# Fitting an antibody to the helical face of a carrier domain

How does an antibody grip a surface that is part grease and part charge? Our target, a carrier domain-containing protein from Eubacteriales, or possibly just one domain of it, presents helices and loops where leucines and valines lie beside aspartates and glutamates. Covering the nonpolar groups releases water, but covering a carboxylate is costly unless the binder supplies a polar partner.

The target sequence is: MRPGTPDPGISALSAKKEAYLMQLSDDVILNLIASVCGTPRALEDGVDLIESGLMDSLARITLFEGLEDLGVELSPTQLSPDALRSARSILAAVREAL

We start from this antibody Fv: VH: EVQLQQSGPVLVKPGASVKISCKASGYTFTKFIIHWVRQSNGKSLEWIGRIKPSKGKTSYKHNFKDKASLTVDKSSSTAYMELHSLTSEDSAVYYCARFLVQYWGQGTTLTVSS VL: QAVVTQESALTTSPGETVTLTCRSSTGAVVTRGIANWVQEKPDHLFTGLIAGISNRMPGVPARFSGSLIGDKAALTITGAQTEDEAIYFCALLLNRRWVFGGGTKLTVL

The two are predicted to dock like this:
């Protein structure tokens, strides 16, 4: 047997983690944001989701239920209105929680 | 190659309880919520509830709170639904599923017959 | 309590474009939700098609697309094929619960 062959157990664990991360592409998260806001306009640059009314209290609850369904649990500070003002800031918070 | 493999069909008498299994493979079992759904009379779908496998936290549709009990066994990557006090109205095909990155089990046919 | 409404049946022909709709209502204009589309073929074979507004599941043909049309979720099949004859369900995540529509039986003749 050749030296340097990776441990199959370590490789299998890394493959499962990589498969999970691939299932959580930016598009999955962005589509979730657009869905809870009820419009793909929620993904446009310069849109403030709080001031526009797109990220109301119902949209926030629905967003967190959808993220939980995907295995993402945001911290209380990541749930602040500032974190929820844009699709980009939400995506960043999701990536930080991973 | 995500798969949700359910246990086989079940025929029971009214009043019985049954336990349906859903074995997950091809993904990190503890990361995704498992939903349970039934299809009665070959048409309507009803959401029964969900379970978060990491800590076993459950949530149920109100009319299923006393009918269904959801559990997991993390060591075997298997979710379970136990159905209690069965009547003929519970005859249906039962599915486990992931929703937002969707995968469906093949279904488990439950027949409750006297 | 939300009720999710779909067309009960639609008929199309191979090569035609057909759009299925999904509306959440309890007798009033519905609020927003996360929409899933799932296809049921004979012997209870369920295949997920779309999650969210337009996120197509891996391996689903490009002729299937999801969108919003007004306050409805829409599934469009561009260039329907005979194998697309199936029942199509939408499901909406509303108020912490998933609510299914009654399903649309699509016939392709």
């Amino acid at each position: 047997m050749r030296p340097g062959t990776p441990d199959p157990g370590i490789s299998a664990l890394s493959a499962k983690k990589e498969a999970y991360l691939m299932q959580l592409s930016d598009d999955v998260i962005l589509n979730l944001i657009a869905s809870v806001c009820g419009t793909p306009r929620a993904l446009e640059d310069g849109v403030d989701l709080i001031e526009s009314g797109l990220m109301d209290s119902l949209a926030r609850i629905t967003l967190f239920e959808g993220l939980e369904d995907l295995g993402v649990e945001l911290s209380p500070t990541q749930l602040s209105p500032d974190a929820l003002r844009s699709a980009r800031s939400i995506l960043a918070a999701v990536r930080e929680a991973l | 190659e995500v798969q949700l493999q359910q246990s086989g069909p079940v025929l029971v008498k009214p009043g019985a309880s049954v336990k349906i299994s859903c074995k997950a493979s091809g993904y990190t079992f503890t990361k995704f919520i498992i939903h349970w759904v039934r299809q009665s009379n070959g048409k309507s779908l009803e959401w029964i509830g969900r379970i978060k496998p990491s800590k076993g936290k459950t949530s149920y549709k109100h009319n299923f709170k006393d009918k269904a009990s959801l559990t997991v066994d993390k060591s075997s990557s298997t979710a379970y639904m136990e159905l209690h006090s069965l009547t003929s109205e519970d005859s249906a095909v039962y599915y486990c599923a992931r929703f937002l990155v969707q995968y469906w089990g093949q279904g488990t046919t439950l027949t409750v017959s006297s | 309590q939300a009720v999710v409404t779909q067309e009960s049946a639609l008929t199309t022909s191979p090569g035609e474009t057909v759009t299925l709709t999904c509306r959440s209502s309890t007798g009033a204009v519905v609020t927003r939700g996360i929409a899933n589309w799932v296809q049921e073929k004979p012997d209870h074979l369920f295949t997920g098609l779309i999650a969210g507004i337009s996120n197509r599941m891996p391996g689903v043909p490009a002729r299937f697309s999801g969108s919003l049309i007004g306050d409805k979720a829409a599934l469009t099949i561009t260039g329907a094929q005979t194998e697309d004859e199936a029942i199509y369900f939408c499901a909406l995540l509303l108020n912490r619960r998933w609510v299914f529509g009654g399903g649309t039986k699509l016939t392709v003749l």

Every structure and outcome here is computed, not measured, and may be mistaken. Numbering runs sequentially along each chain, without an antibody numbering scheme. I label binder residues heavy or light, so any residue without that label is the target's. Each trial is built on the best design so far, the current lead, and compared with it.

## Trial 1: heavy I33P

We begin in CDR-H1, where heavy Ile33 rests against Glu68 and Asp69, and put in proline. The ranking is essentially unchanged, so the starting design remains the current lead.

Proline touches the same two acids, while hydrogen bonds elsewhere are traded, one gained and others lost. A compact nonpolar side chain seems sufficient here.

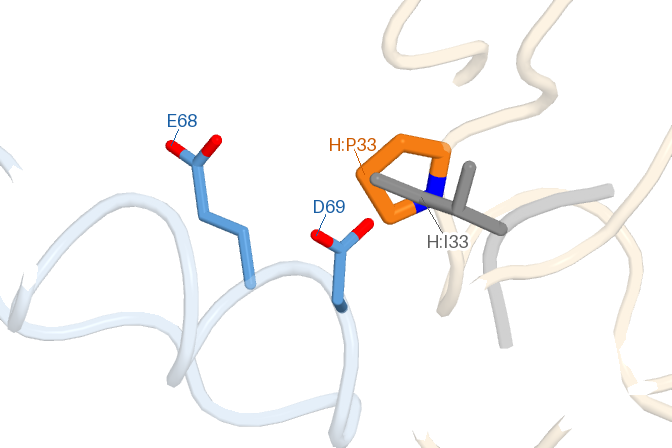
Heavy I33P beside Glu68 and Asp69, with the old side chain gray, the new one orange and target residues blue, as in all the close-ups. Here and below, any dashes link polar atoms that lie close in one sampled model; the text counts only contacts that most of the models share.

## Trial 2: light I34K/R96M

In CDR-L1, light Ile34 sits against Leu32, Val36 and Thr62. In CDR-L3, light Arg96 touches Ile61 and forms a salt bridge with Glu65. They become lysine and methionine. The predicted effect is strongly negative, and we discard the pair.

The model finds no reliable binding arrangement. Putting a charge on a mostly nonpolar patch could be responsible, as could removing a salt bridge, and this trial cannot separate them.

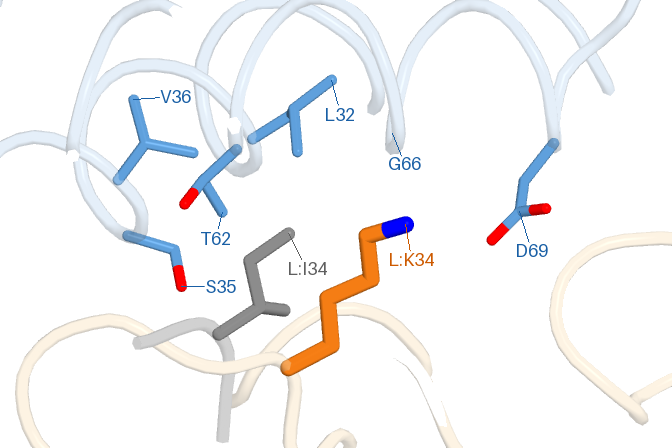
Light I34K with Leu32, Ser35, Val36, Thr62, Gly66 and Asp69.

## Trial 3: light I34V

Now light Ile34 alone changes, to valine, shortening the side chain that meets Leu32, Val36 and Thr62. By the model, this variant is far less likely to bind, and isoleucine stays.

Again the placement is uncertain. Valine is just one carbon smaller and still hydrophobic, which suggests that this patch needs a close fit as well as nonpolar chemistry.

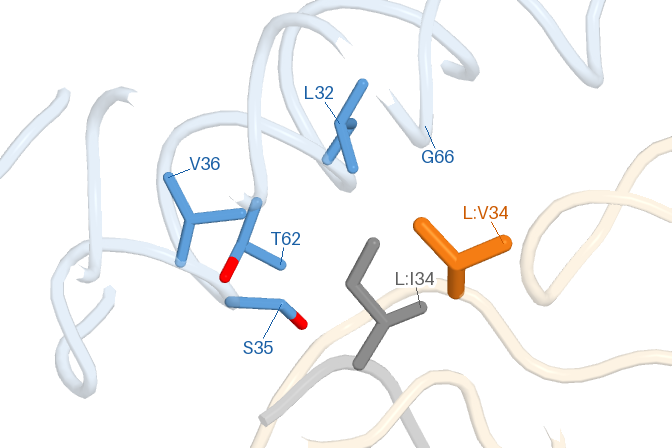
Light I34V with Leu32, Ser35, Val36, Thr62 and Gly66.

## Trial 4: heavy F99N / light R32L

Heavy Phe99, in CDR-H3, only grazes Asp69. Light Arg32, in CDR-L1, makes a salt bridge with Asp56 and a hydrogen bond to the Leu54 backbone. With asparagine and leucine in their places, the design ranks far lower, and neither is kept.

We have no dependable structure to inspect. Leucine cannot make either of arginine's polar bonds, but losing the aromatic ring might also unsettle CDR-H3.

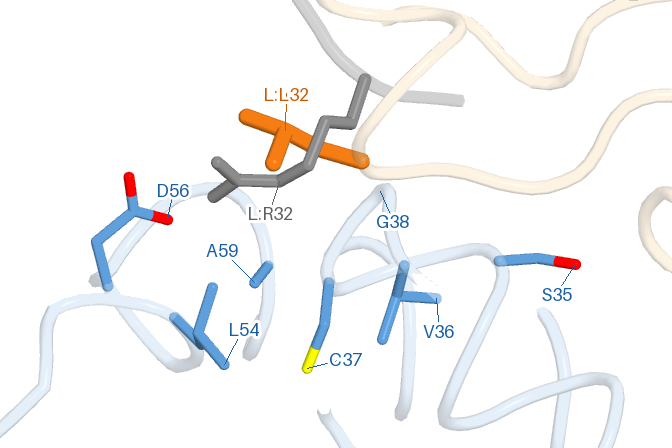
Light R32L, overlaid on the current lead's pose, with Ser35, Val36, Cys37, Gly38, Leu54, Asp56 and Ala59.

## Trial 5: heavy I33Y

We return to heavy Ile33, against Glu68 and Asp69, and try tyrosine. The replacement is computed to be unfavorable and is dropped.

Tyrosine touches both acids and adds a hydrogen bond to Glu68. However, heavy Arg50 loses its salt bridge to that same glutamate, and light Ser54 loses its hydrogen bond to Asn31. The larger ring probably gains its bond at the expense of a better partner.

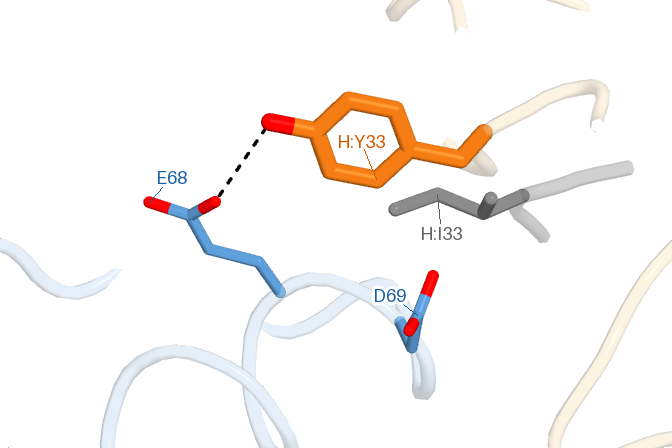
Heavy I33Y beside Glu68 and Asp69.

## Trial 6: light N55F

In CDR-L2, light Asn55 lies against Asn31. Phenylalanine in its place is predicted to stabilize the complex, and this variant becomes the current lead.

The ring keeps the Asn31 contact and extends to Asp27 and Val28. The backbones of light Ala51 and light Ser54 also gain hydrogen bonds to Asn31. It appears that the ring covers more of the helix while helping the neighboring backbone settle against it.

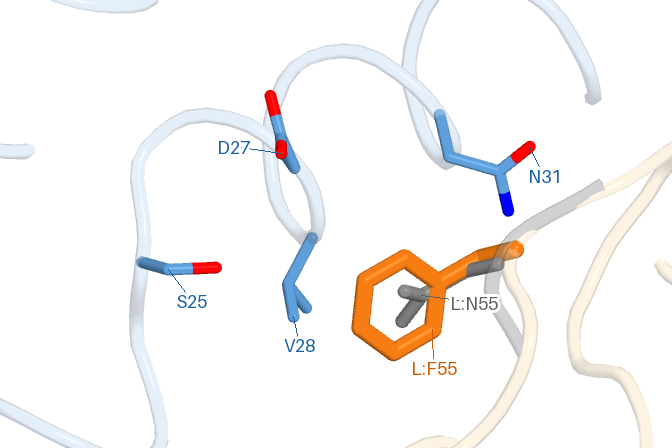
Light N55F with Ser25, Asp27, Val28 and Asn31.

## Trial 7: heavy G26Y

Heavy Gly26, in CDR-H1, has no consistent contact with the target. We give it a tyrosine side chain. The predicted effect is neutral, so glycine stays.

Tyrosine merely brushes Gln23. Contacts appear elsewhere, including a backbone hydrogen bond between heavy Lys31 and Gly71, without lifting the ranking. The ring is probably too peripheral to matter.

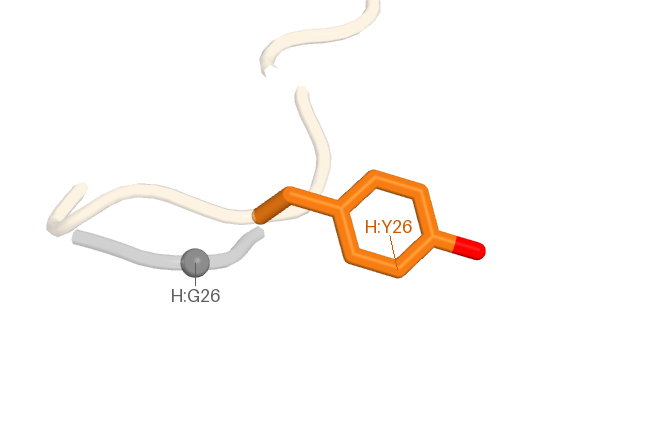
Heavy G26Y, with no target residue close enough to be drawn.

## Trial 8: light R32H

In the current lead, light Arg32 pairs with Asp56, bonds to the Leu54 backbone and leans on Leu58. Substituting histidine is computed to be highly unfavorable, and we keep arginine.

The model cannot place this variant with confidence. Histidine is shorter and mostly uncharged at neutral pH, so it probably cannot serve both the carboxylate and the backbone. Leucine in trial 4 would share that limitation, but here the replacement stands alone.

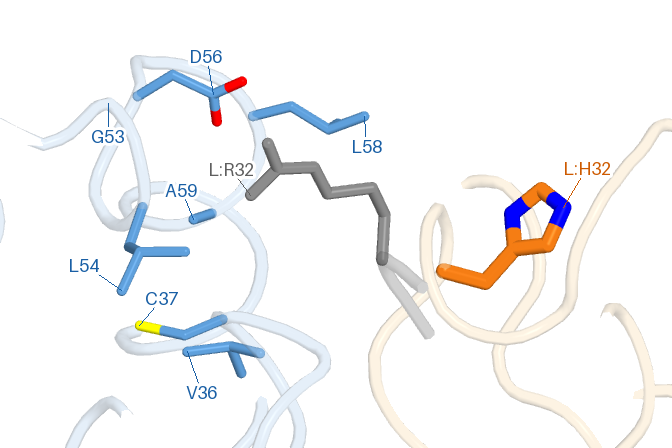
Light R32H, overlaid on the current lead's pose, with Val36, Cys37, Gly53, Leu54, Asp56, Leu58 and Ala59.

## Trial 9: heavy V101F

Heavy Val101, in CDR-H3, makes glancing contact with Gln23, Val28 and Leu70. We enlarge it to phenylalanine. This is predicted to destabilize the complex severely, and it goes no further.

No trustworthy arrangement emerges. The ring may crowd the target or distort its own loop. A faint contact need not mean there is room to grow.

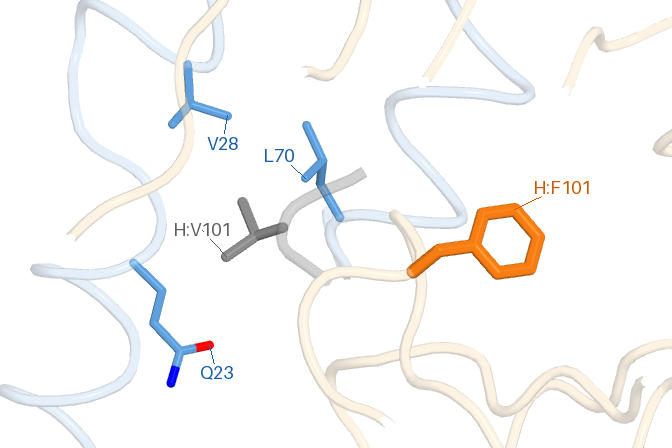
Heavy V101F, overlaid on the current lead's pose, with Gln23, Val28 and Leu70.

## Trial 10: heavy I33E

This time heavy Ile33, still against Glu68 and Asp69, becomes glutamate. The design ranks much lower and is set aside.

Its binding geometry is unresolved, but repulsion from the two acids is a natural explanation. Together with proline and tyrosine, this suggests a position suited to something compact and uncharged.

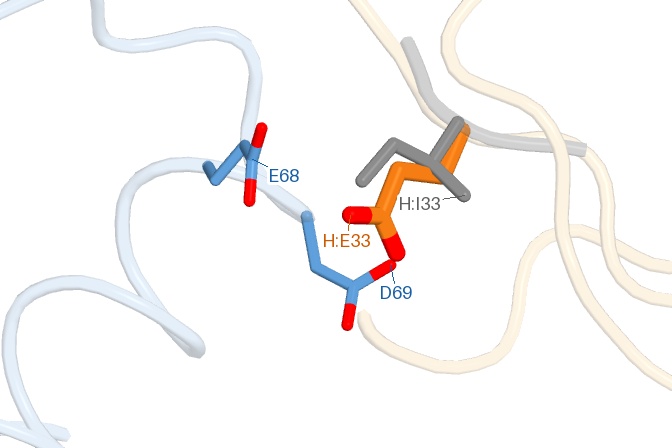
Heavy I33E, overlaid on the current lead's pose, beside Glu68 and Asp69.

## Trial 11: light G33S

Light Gly33, in CDR-L1, just reaches Ser35. We replace it with serine. The predicted effect is positive, and the serine joins light Phe55 in the current lead.

Serine itself only skims Ser35, Val36 and Thr62. But look at its neighbors: light Thr31 gains a backbone-to-backbone hydrogen bond with Gly38, and light Arg32 now bonds to the backbones of Cys37 and Gly53. Serine is less flexible than glycine, so it may hold the loop in a shape that fits.

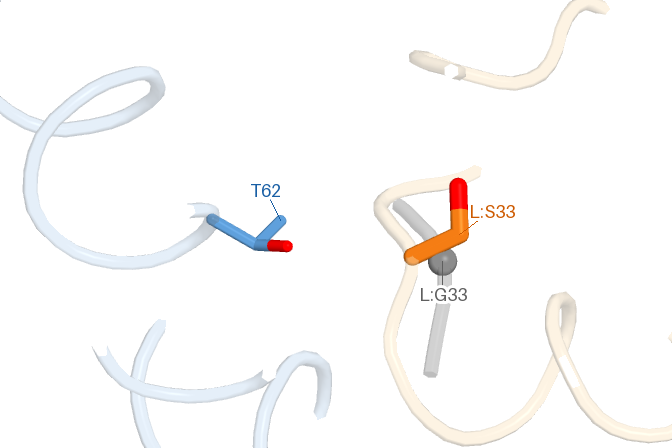
Light G33S beside Thr62.

## Trial 12: light R32I/I53V

Light Arg32 now has those backbone partners, its salt bridge to Asp56, contacts with Leu58 and Ala59, and a bond from its own backbone to Thr62. In CDR-L2, light Ile53 covers Ala34, Ser35 and Thr39, while its backbone bonds to Asn31 and Ser35. They become isoleucine and valine. The variant is much less likely to bind, by the model, and both replacements are dropped.

There is no convincing complex to examine. Losing the arginine could be enough, given trial 8, so the valine's own effect remains unknown.

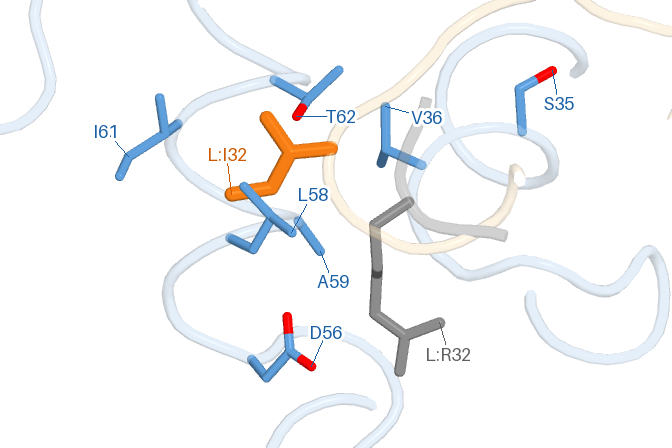
Light R32I, overlaid on the current lead's pose, with Ser35, Val36, Asp56, Leu58, Ala59, Ile61 and Thr62.

## Trial 13: heavy F99Y / light V30I

Heavy Phe99, which grazes Asp69, becomes tyrosine. Light Val30, in CDR-L1 and without a lasting target contact, becomes isoleucine. The design ranks higher, and both replacements enter the current lead.

The tyrosine lies against Gln23, Val28 and Leu70 and hydrogen-bonds to the Gln23 backbone. Heavy Leu100 gives up its Gly66 contact but gains a backbone hydrogen bond to Asp69. Light Ile30 stays clear of the target. The contacts point toward the tyrosine, though neither replacement is tested alone.

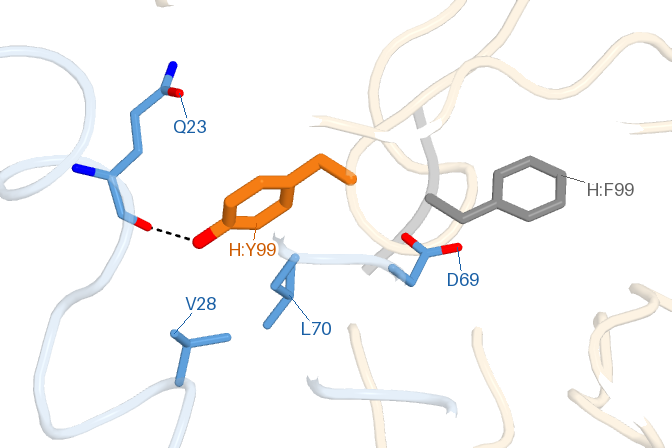
Heavy F99Y with Gln23, Val28, Asp69 and Leu70.

## Trial 14: heavy K52N/K57S

In CDR-H2, heavy Lys52 forms salt bridges with Glu68 and Glu73, while heavy Lys57 has no regular partner on the target. With asparagine and serine there, the ranking hardly moves, and the current lead stands.

The asparagine makes only a faint contact with Glu73, the serine makes none, and heavy Ile33 loses touch with Glu68. Meanwhile, heavy Lys55 picks up a salt bridge to Glu73. That may compensate, as though this acidic edge accepts charge from several positions.

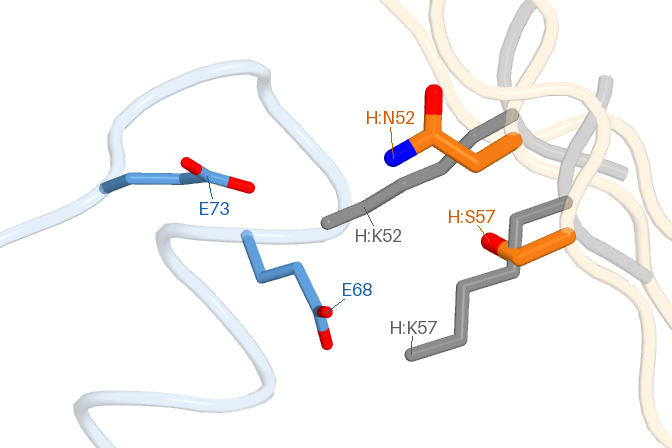
Heavy K52N/K57S with Glu68 and Glu73.

## Trial 15: heavy G56D / light W98H

Heavy Gly56, in CDR-H2, makes no persistent target contact, and light Trp98, in CDR-L3, brushes Asp69. We try aspartate and histidine. The pair is computed to make little difference and is not carried forward.

The aspartate stays off the target, and the histidine brushes Asp69 as tryptophan does. Light Asn95 gains a backbone hydrogen bond to Glu65, while some CDR-L1 and CDR-L2 region contacts disappear. Both positions seem marginal, although opposing effects could cancel.

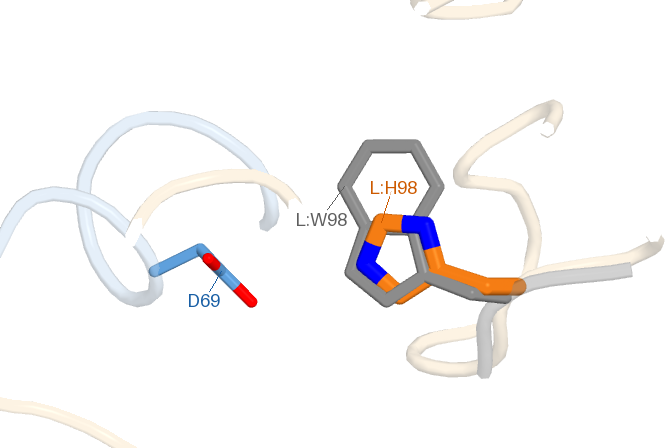
Light W98H beside Asp69.

## Trial 16: heavy F32H

Heavy Phe32, in CDR-H1, nestles against Tyr20, Gln23 and Leu70. Changing it to histidine is predicted to destabilize the complex greatly, so phenylalanine stays.

Histidine retains only a weak touch on Leu70. Heavy Tyr99 also loses its bond to the Gln23 backbone, and light Ile53 its contact with Thr39. The smaller, more polar ring probably fills this site poorly and leaves the nearby tyrosine less well supported.

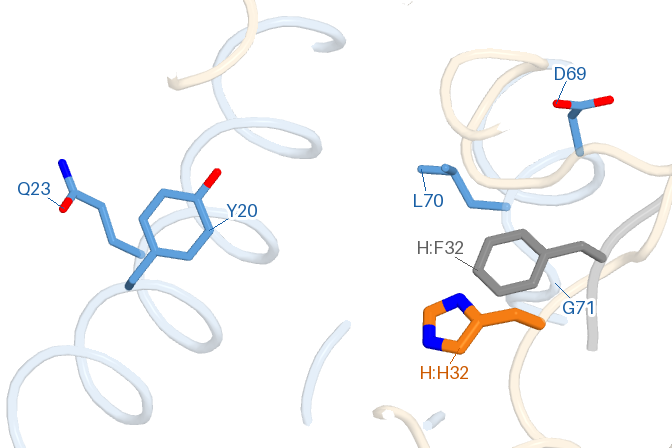
Heavy F32H with Tyr20, Gln23, Asp69, Leu70 and Gly71.

## What this target wants from a binder

The best design overall comes from trial 13 and carries heavy F99Y and light V30I/G33S/N55F. It ranks far higher than the start, and its interface is predicted with confidence.

Its sequence is: VH: EVQLQQSGPVLVKPGASVKISCKASGYTFTKFIIHWVRQSNGKSLEWIGRIKPSKGKTSYKHNFKDKASLTVDKSSSTAYMELHSLTSEDSAVYYCARYLVQYWGQGTTLTVSS VL: QAVVTQESALTTSPGETVTLTCRSSTGAVITRSIANWVQEKPDHLFTGLIAGISFRMPGVPARFSGSLIGDKAALTITGAQTEDEAIYFCALLLNRRWVFGGGTKLTVL

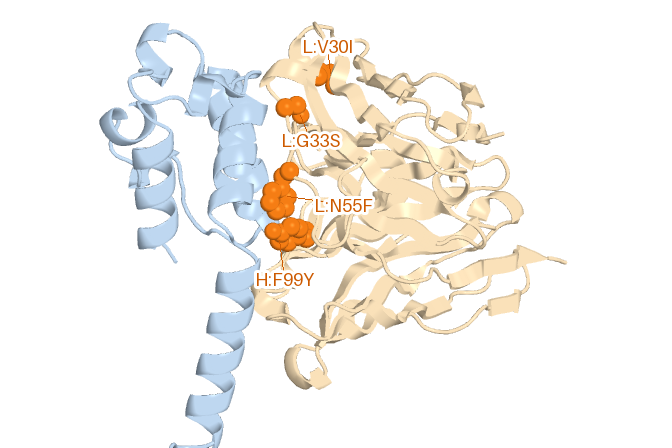
The whole final complex, with the target pale blue, the binder pale orange and side chains that differ from the start as orange spheres.

The predictions favor closely fitted nonpolar side chains. Light Ile34 covers Leu32, Val36 and Thr62, heavy Phe32 covers Tyr20, Gln23 and Leu70, and light Phe55 lies along Asp27, Val28 and Asn31. Heavy Tyr99 combines ring contact with a hydrogen bond, though its benefit is seen only together with light Ile30.

For the polar groups, they favor the long, positive light Arg32, reaching Asp56 and the nearby backbone, with light Ser33 beside it. In the modelled complex, heavy Arg50 and light Arg96 pair with Glu68, and heavy His35 bonds to Asp69. Heavy Lys52 looks replaceable, at least with another lysine nearby.

They argue against shortening light Ile34, exchanging light Arg32, making heavy Phe32 more polar, enlarging heavy Val101 to a ring, or putting bulk or negative charge at heavy position 33. The model favors a binder that fills the nonpolar patches snugly while leaving room for the partners of the target's acids.